Biochemist: The target is a bacterial ribonuclease H: MNSCVIFVDGASSGNPGKSGAGFLIVSQGKLVRKTSLCTGIKTNNQAEYLALIHALRSARRMGFDGVTVYSDSKLLVMQVKGIYRVKSENLKPLHREALGIIKKFSSFEIRHIGREKNKEADKLAKAGVKSCP

The starting design is a 70-residue minibinder: QILSVREMLQIAFRLMEYVKENVSEDDPEYDYMMDAVGYLIIYLVKKEEEEEEQKEKEDEEDDDEKKKNQ

A model of the two together, with the target as the first chain:
Amino acid sequence: MNSCVIFVDGASSGNPGKSGAGFLIVSQGKLVRKTSLCTGIKTNNQAEYLALIHALRSARRMGFDGVTVYSDSKLLVMQVKGIYRVKSENLKPLHREALGIIKKFSSFEIRHIGREKNKEADKLAKAGVKSCP
Amino acid sequence: QILSVREMLQIAFRLMEYVKENVSEDDPEYDYMMDAVGYLIIYLVKKEEEEEEQKEKEDEEDDDEKKKNQ
């Protein structure tokens, strides 16, 4: 099995506001991808979902079959795990898209990590905000 | 004998795999171990990037010193 570890974060300059996604992919003791992108005008929670979606699609394109994701968004983690319901209409399509990608992995785990410990992904997400037109 | 940052990252990744294979996800130790190894991985990624930046600076300084002394 070809597996990786991913750290994700979304950022927004308002709720909603200009938003960005940032993620790092690590495999076999190497940083193999580091990405920052603008995600448009989004809420904070939409940005978190988009960061996850973009990270998972990147891992798929790189050929990974197993993934462990760390996120500092408790809402994202708990909704993806199915512990929290997704009531927001704005989040339902993103949740559905994330689950659809997740099903394609042979192994998937998502975990909460404290915000203080996710600063590298946060920097990338904030750079993504700044890259918005 | 001191391990490089990259060797420590490889070990951290293997430790994560060991935890996933040998510790039940329902065991509280699983959560403690996965939290710790996750943070270790991202910390070591940062350290590797810092070492690469410092190595590039030292190479430039050594090249300048060679030119000056020649």
């Amino acid at each position: 099995m070809n597996s990786c570890v991913i750290f994700v974060d979304g950022a927004s300059s308002g709720n909603p506001g200009k938003s960005g996604a940032g993620f790092l992919i690590v495999s076999q003791g190497k940083l193999v991808r580091k990405t920052s992108l603008c995600t448009g005008i989004k809420t904070n929670n939409q940005a978190e979902y988009l960061a996850l979606i973009h990270a998972l699609r990147s891992a798929r394109r790189m050929g990974f079959d197993g993934v462990t994701v760390y996120s500092d968004s408790k809402l994202l983690v708990m909704q993806v795990k199915g512990i929290y319901r997704v009531k927001s209409e704005n989040l339902k399509p993103l949740h559905r898209e994330a689950l659809g990608i997740i099903k394609k992995f042979s192994s998937f785990e998502i975990r909460h990590i404290g915000r203080e410990k996710n600063k590298e992904a946060d920097k990338l997400a904030k750079a993504g905000v700044k890259s918005c037109p | 004998q001191i391990l490089s940052v990259r060797e420590m990252l490889q070990i951290a990744f293997r430790l994560m795999e060991y935890v996933k294979e040998n510790v039940s996800e329902d065991d509280p130790e699983y959560d403690y171990m996965m939290d710790a190894v996750g943070y270790l991985i991202i910390y070591l990624v940062k350290k590797e990037e810092e070492e690469e930046e410092q190595k590039e600076k030292e190479d430039e300084e050594d090249d300048d010193e060679k030119k000056k002394n020649q």

How does it sit?

Structural biologist: Every structure and binding effect here comes from a prediction, so each is presumably a fair guess, but none is a measurement. Two binder helices lie across the target's strands. On the first, Phe13 rests against target Val5, Val26 and Ser27, and Lys20 pairs with target Glu109. On the second, Asp31, Met34 and Asp35 gather around target Arg111, while Ile41, Ile42 and Val45 cover a hydrophobic patch formed by target Phe7, Val26 and Leu31. This design is the template until a candidate beats it and takes its place.

Biochemist: What does R6E/D31E/M34Y/V37A do?

Structural biologist: It makes a far poorer predicted binder, with no reliable placement. In the template, binder Arg6 sits near the like-charged target Lys30, Asp31 and Met34 hold target Arg111, and Val37 grazes target Tyr70. Disturbing the Arg111 cluster may be the cost, but no single swap can be blamed.

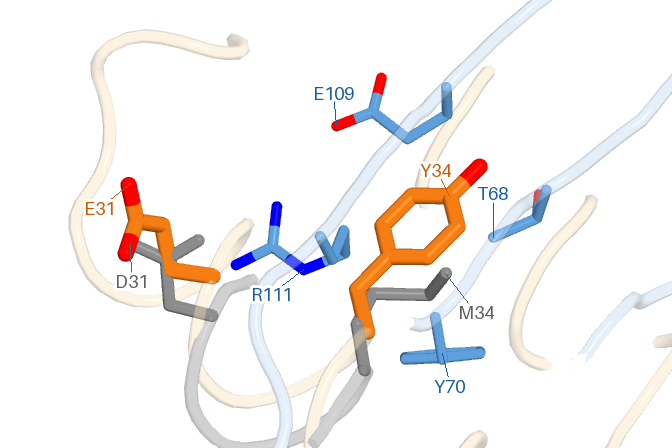
M34Y and D31E, with old side chains gray, new ones orange, and target Thr68, Tyr70, Glu109 and Arg111 blue. Throughout, dashed lines are the polar contacts of just the one model drawn; the discussion ignores those that don't recur across predictions.

Biochemist: And V37W by itself?

Structural biologist: That comes out behind in the prediction. Valine only brushes target Tyr70, and with tryptophan the binder's position becomes uncertain. Perhaps the gap is too small for a double ring.

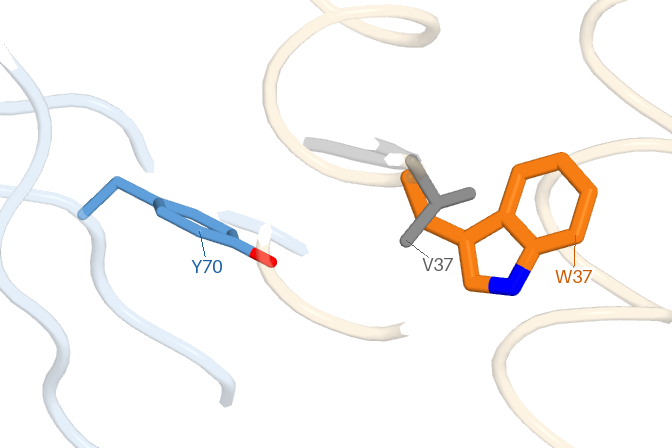
V37W beside target Tyr70.

Biochemist: What about E48R?

Structural biologist: The prediction is about level, so the template stays. Neither side chain at this second-helix position keeps in touch with the target, which probably explains why reversing the charge matters little.

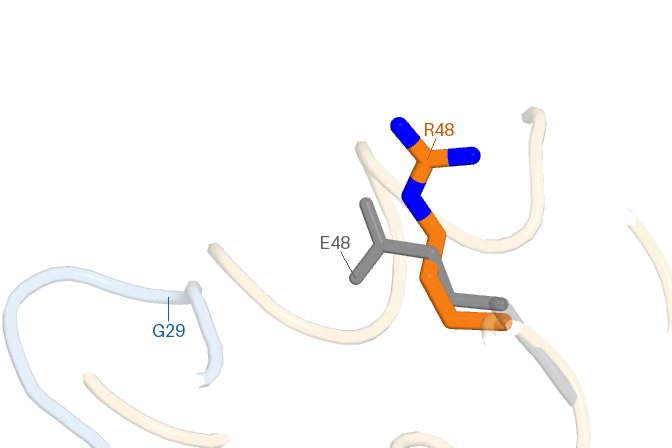
E48R with target Gly29.

Biochemist: How does V45W fare?

Structural biologist: It falls far behind in the prediction. Binder Val45 nestles against target Leu31, whereas the candidate has no dependable pose. Tryptophan is hydrophobic too, so its bulk is the likelier problem.

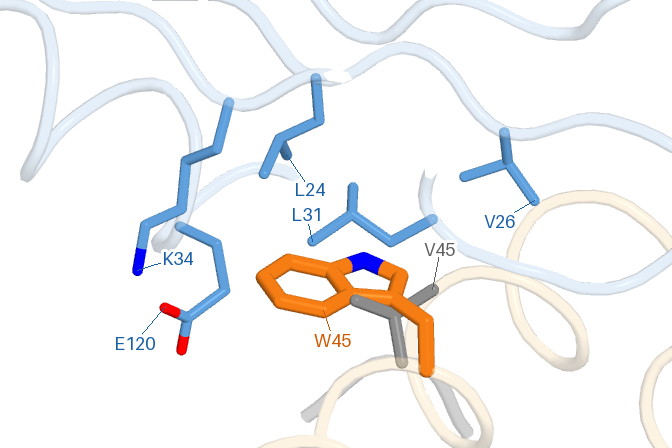
V45W with target Leu24, Val26, Leu31, Lys34 and Glu120.

Biochemist: And I42D?

Structural biologist: It is a much poorer predicted binder. Isoleucine lies against target Phe7 and Glu120, and with aspartate no convincing arrangement emerges. Burying a negative charge between a nonpolar ring and another acid is presumably expensive.

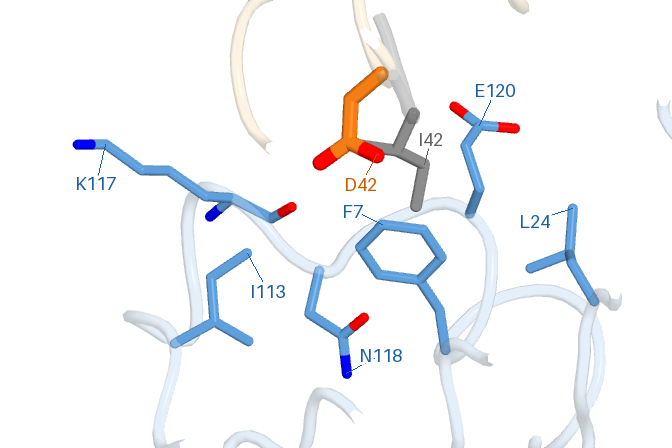
I42D, overlaid on the earlier design's pose, with target residues including Phe7 and Glu120.

Biochemist: What happens with D31N/I42M?

Structural biologist: It comes out ahead in the prediction and becomes the template. Binder Asn31 keeps the backbone hydrogen bond to target Arg111 and trades the salt bridge for a hydrogen bond. Binder Met42 retains target Phe7 and Glu120 and also reaches Asn118. A flexible, uncharged chain may fit well where the target's strands meet its helix, though the two swaps' contributions can't be separated.

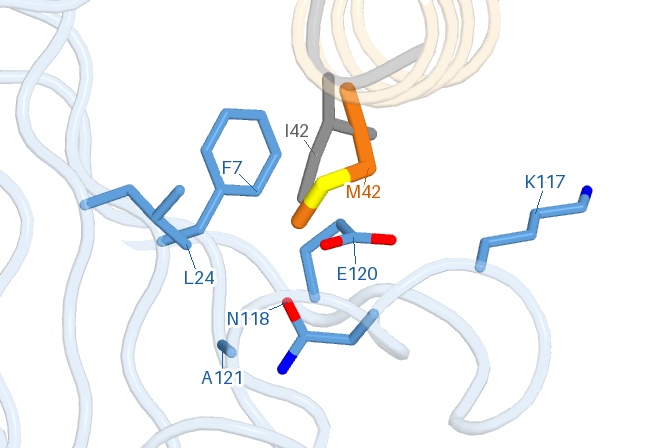
I42M among target residues including Phe7, Asn118 and Glu120.

Biochemist: What does F13W do in the first helix?

Structural biologist: It gives a better predicted binder and is carried forward. In the current template, Phe13 touches target Val5 and the stretch from Val26 to Gly29. Tryptophan keeps these and adds Ser3 and Cys4, although binder Met16 loses touch with target Tyr70. This surface seems to have room for a broader ring.

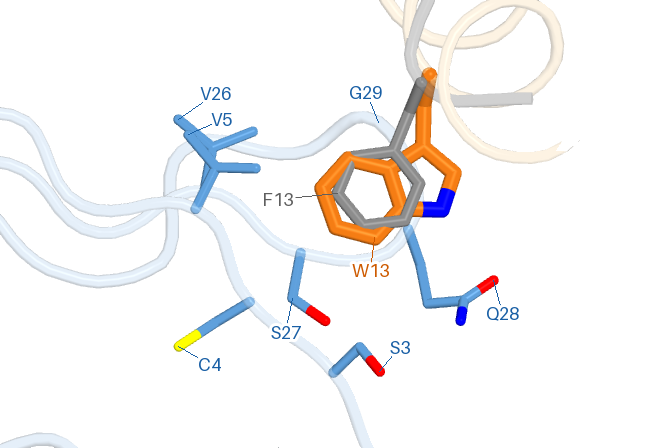
F13W with target Ser3 to Val5 and Val26 to Gly29.

Biochemist: And D59S?

Structural biologist: Predicted binding is essentially unchanged, and the swap is dropped. The position lies far along the second helix, where neither aspartate nor serine has a lasting target contact.

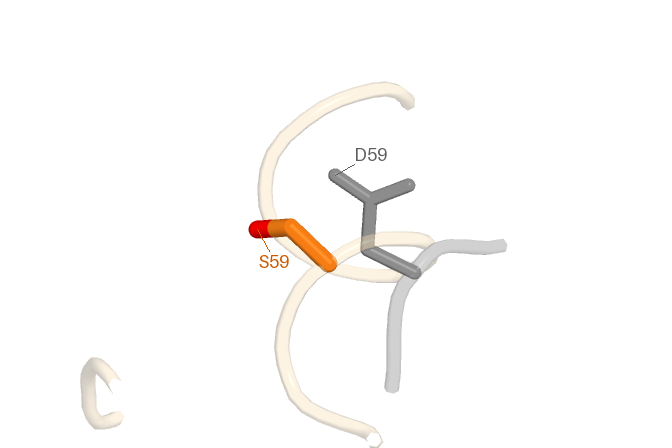
D59S, with no target residue near enough to draw.

Biochemist: What about its neighbour, E60S?

Structural biologist: That also ties with the template in the prediction and is left out. Glutamate and serine alike sit away from the interface.

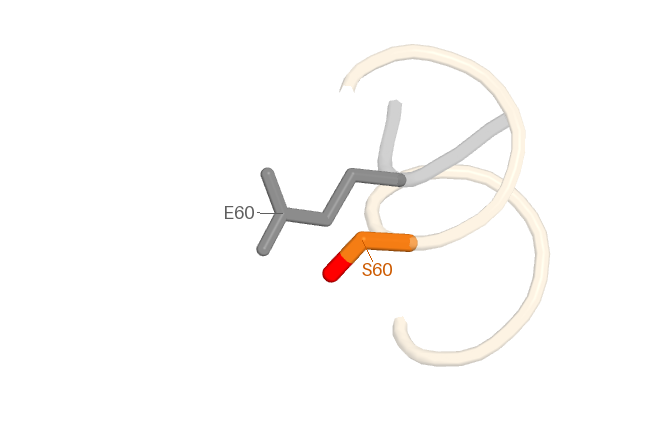
E60S, with no target residue within drawing range.

Biochemist: How does Y39V do?

Structural biologist: It is a better predicted binder, so the template takes it on. Binder Tyr39 leans on target Lys117, while valine touches both Lys117 and Ile113. The short, branched side chain may tuck in closer than the ring can.

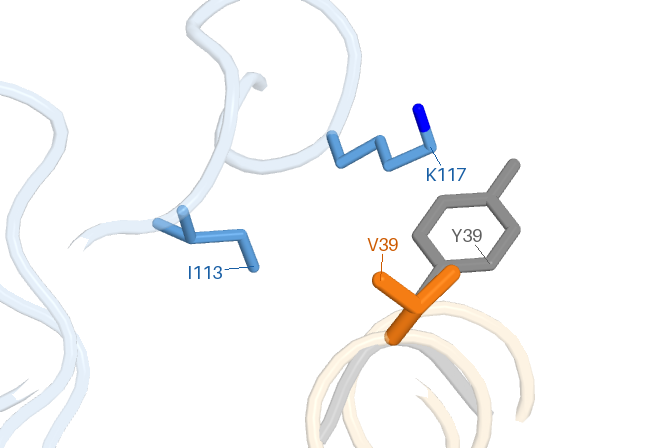
Y39V beside target Ile113 and Lys117.

Biochemist: And L9F/M34Q/D35E/I41Q?

Structural biologist: That candidate lands far behind in the prediction and can't be placed with confidence. In the template, binder Leu9 touches target Gly29, Met34 lies along target Arg111, Asp35 forms a salt bridge with that arginine, and Ile41 covers target Phe7 and Val26. Putting polar glutamines where nonpolar side chains pack is a plausible cause, but the swaps are entangled.

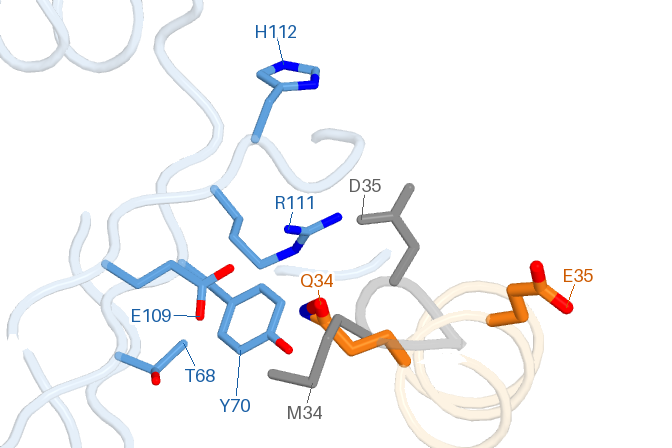
M34Q and D35E, overlaid on the earlier design's pose, with target residues including Tyr70 and Arg111.

Biochemist: What does K66I change?

Structural biologist: The prediction hardly moves, and the template keeps its lysine. Near the binder's C-terminus, neither residue steadily engages the target.

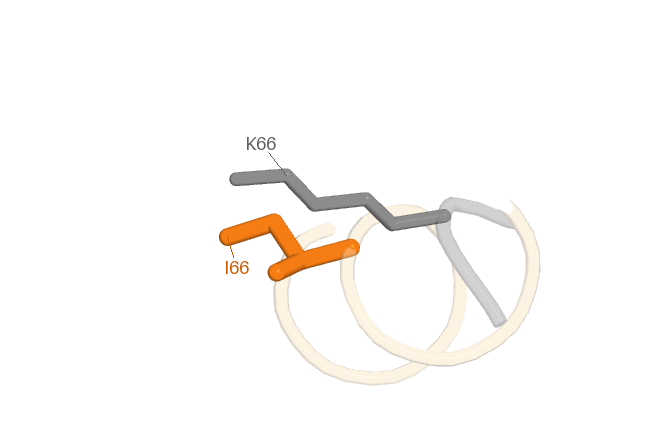
K66I, with the old binder overlaid on the new pose and no target residue close enough to show.

Biochemist: And E49I/E61G/D64Q/K66I?

Structural biologist: It comes out ahead in the prediction, and all four swaps enter the template. Binder Glu49 forms a salt bridge with target Lys34, whereas Ile49 settles against target Leu31, extending the hydrophobic contact beside binder Val45. The other positions have no stable contacts before or after, and K66I alone is neutral. That points toward E49I, but no candidate isolates it.

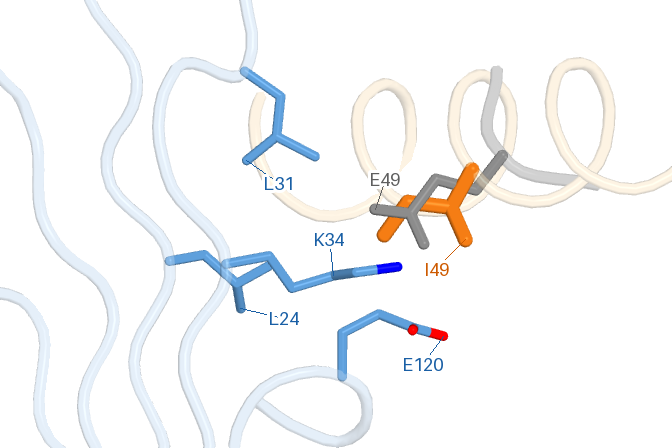
E49I with target Leu24, Leu31, Lys34 and Glu120.

Biochemist: What about P28K/K46R?

Structural biologist: It is about equal as a predicted binder and isn't kept. Binder position 28 has no steady target partner either way, and arginine at 46 rests against target Glu120 just as lysine does.

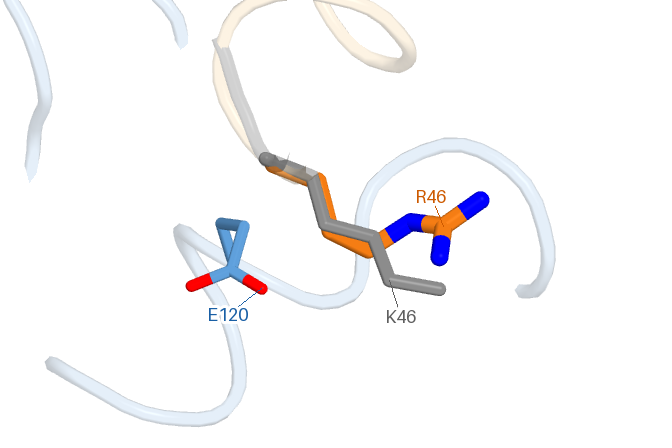
K46R, from the paired swaps, beside target Glu120.

Biochemist: And K46R alone?

Structural biologist: The prediction is level again, so Lys46 stays. Either long, positive side chain lies along target Glu120, and they appear interchangeable there.

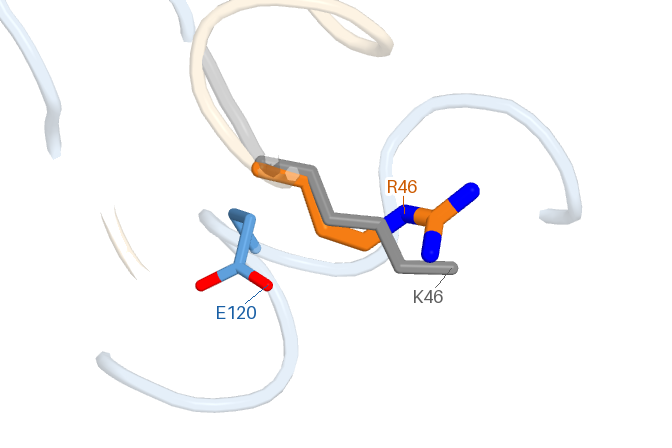
K46R alone beside target Glu120.

Biochemist: How does I41M fare?

Structural biologist: It roughly matches the template in the prediction and isn't adopted. Methionine keeps target Phe7 but exchanges Val26 for Val5. Elsewhere, binder Leu9 gains target Lys30 and binder Met42 gains target Leu24. The contacts don't explain why these additions bring no advantage.

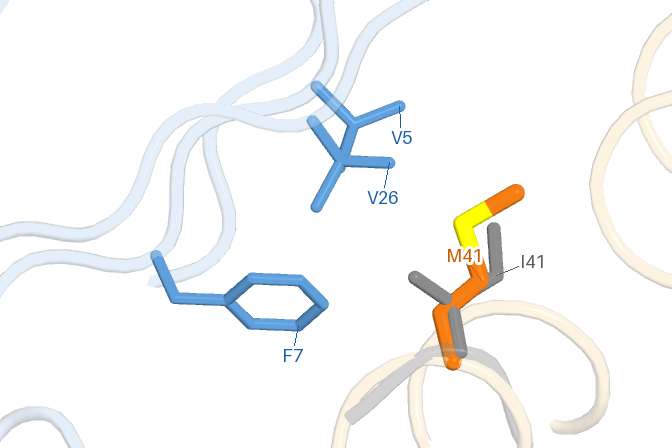
I41M with target Val5, Phe7 and Val26.

Biochemist: Which design is best overall?

Structural biologist: The one carrying F13W/D31N/Y39V/I42M/E49I/E61G/D64Q/K66I, a far better predicted binder than the start, with a confidently modelled interface: QILSVREMLQIAWRLMEYVKENVSEDDPEYNYMMDAVGVLIMYLVKKEIEEEEQKEKEDEGDDQEIKKNQ

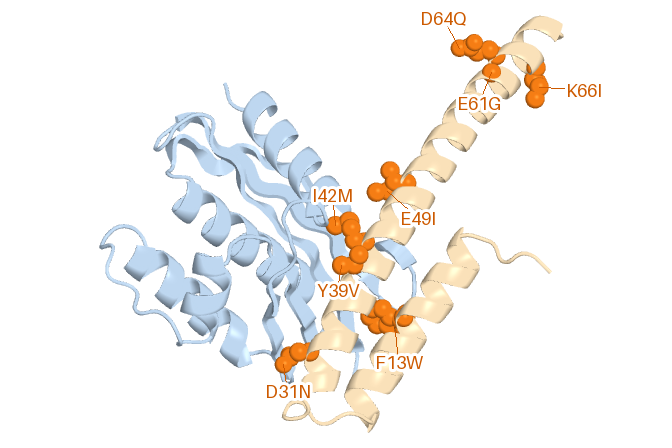
The final complex, with the target pale blue, the binder pale orange and side chains that differ from the start as orange spheres.

Biochemist: So what does this target want from a binder?

Structural biologist: The predictions favor hydrophobic side chains sized to each site. That means a broad aromatic at binder position 13 over target Val5 and Val26, and a compact residue at 39 against target Ile113. Over target Phe7, they accept isoleucine or methionine at 41, and the best design has methionine at 42. It covers target Leu31 with Val45 and Ile49.

It also keeps polar anchors, with binder Lys20 and Tyr30 on target Glu109, and binder Asn31 and Asp35 on target Arg111 alongside Met34, though none of these is varied alone. The predictions disfavor tryptophan at binder positions 37 and 45, aspartate at 42, and both combinations that replace Met34 along with a nearby aspartate. Single swaps away from the interface make little predicted difference.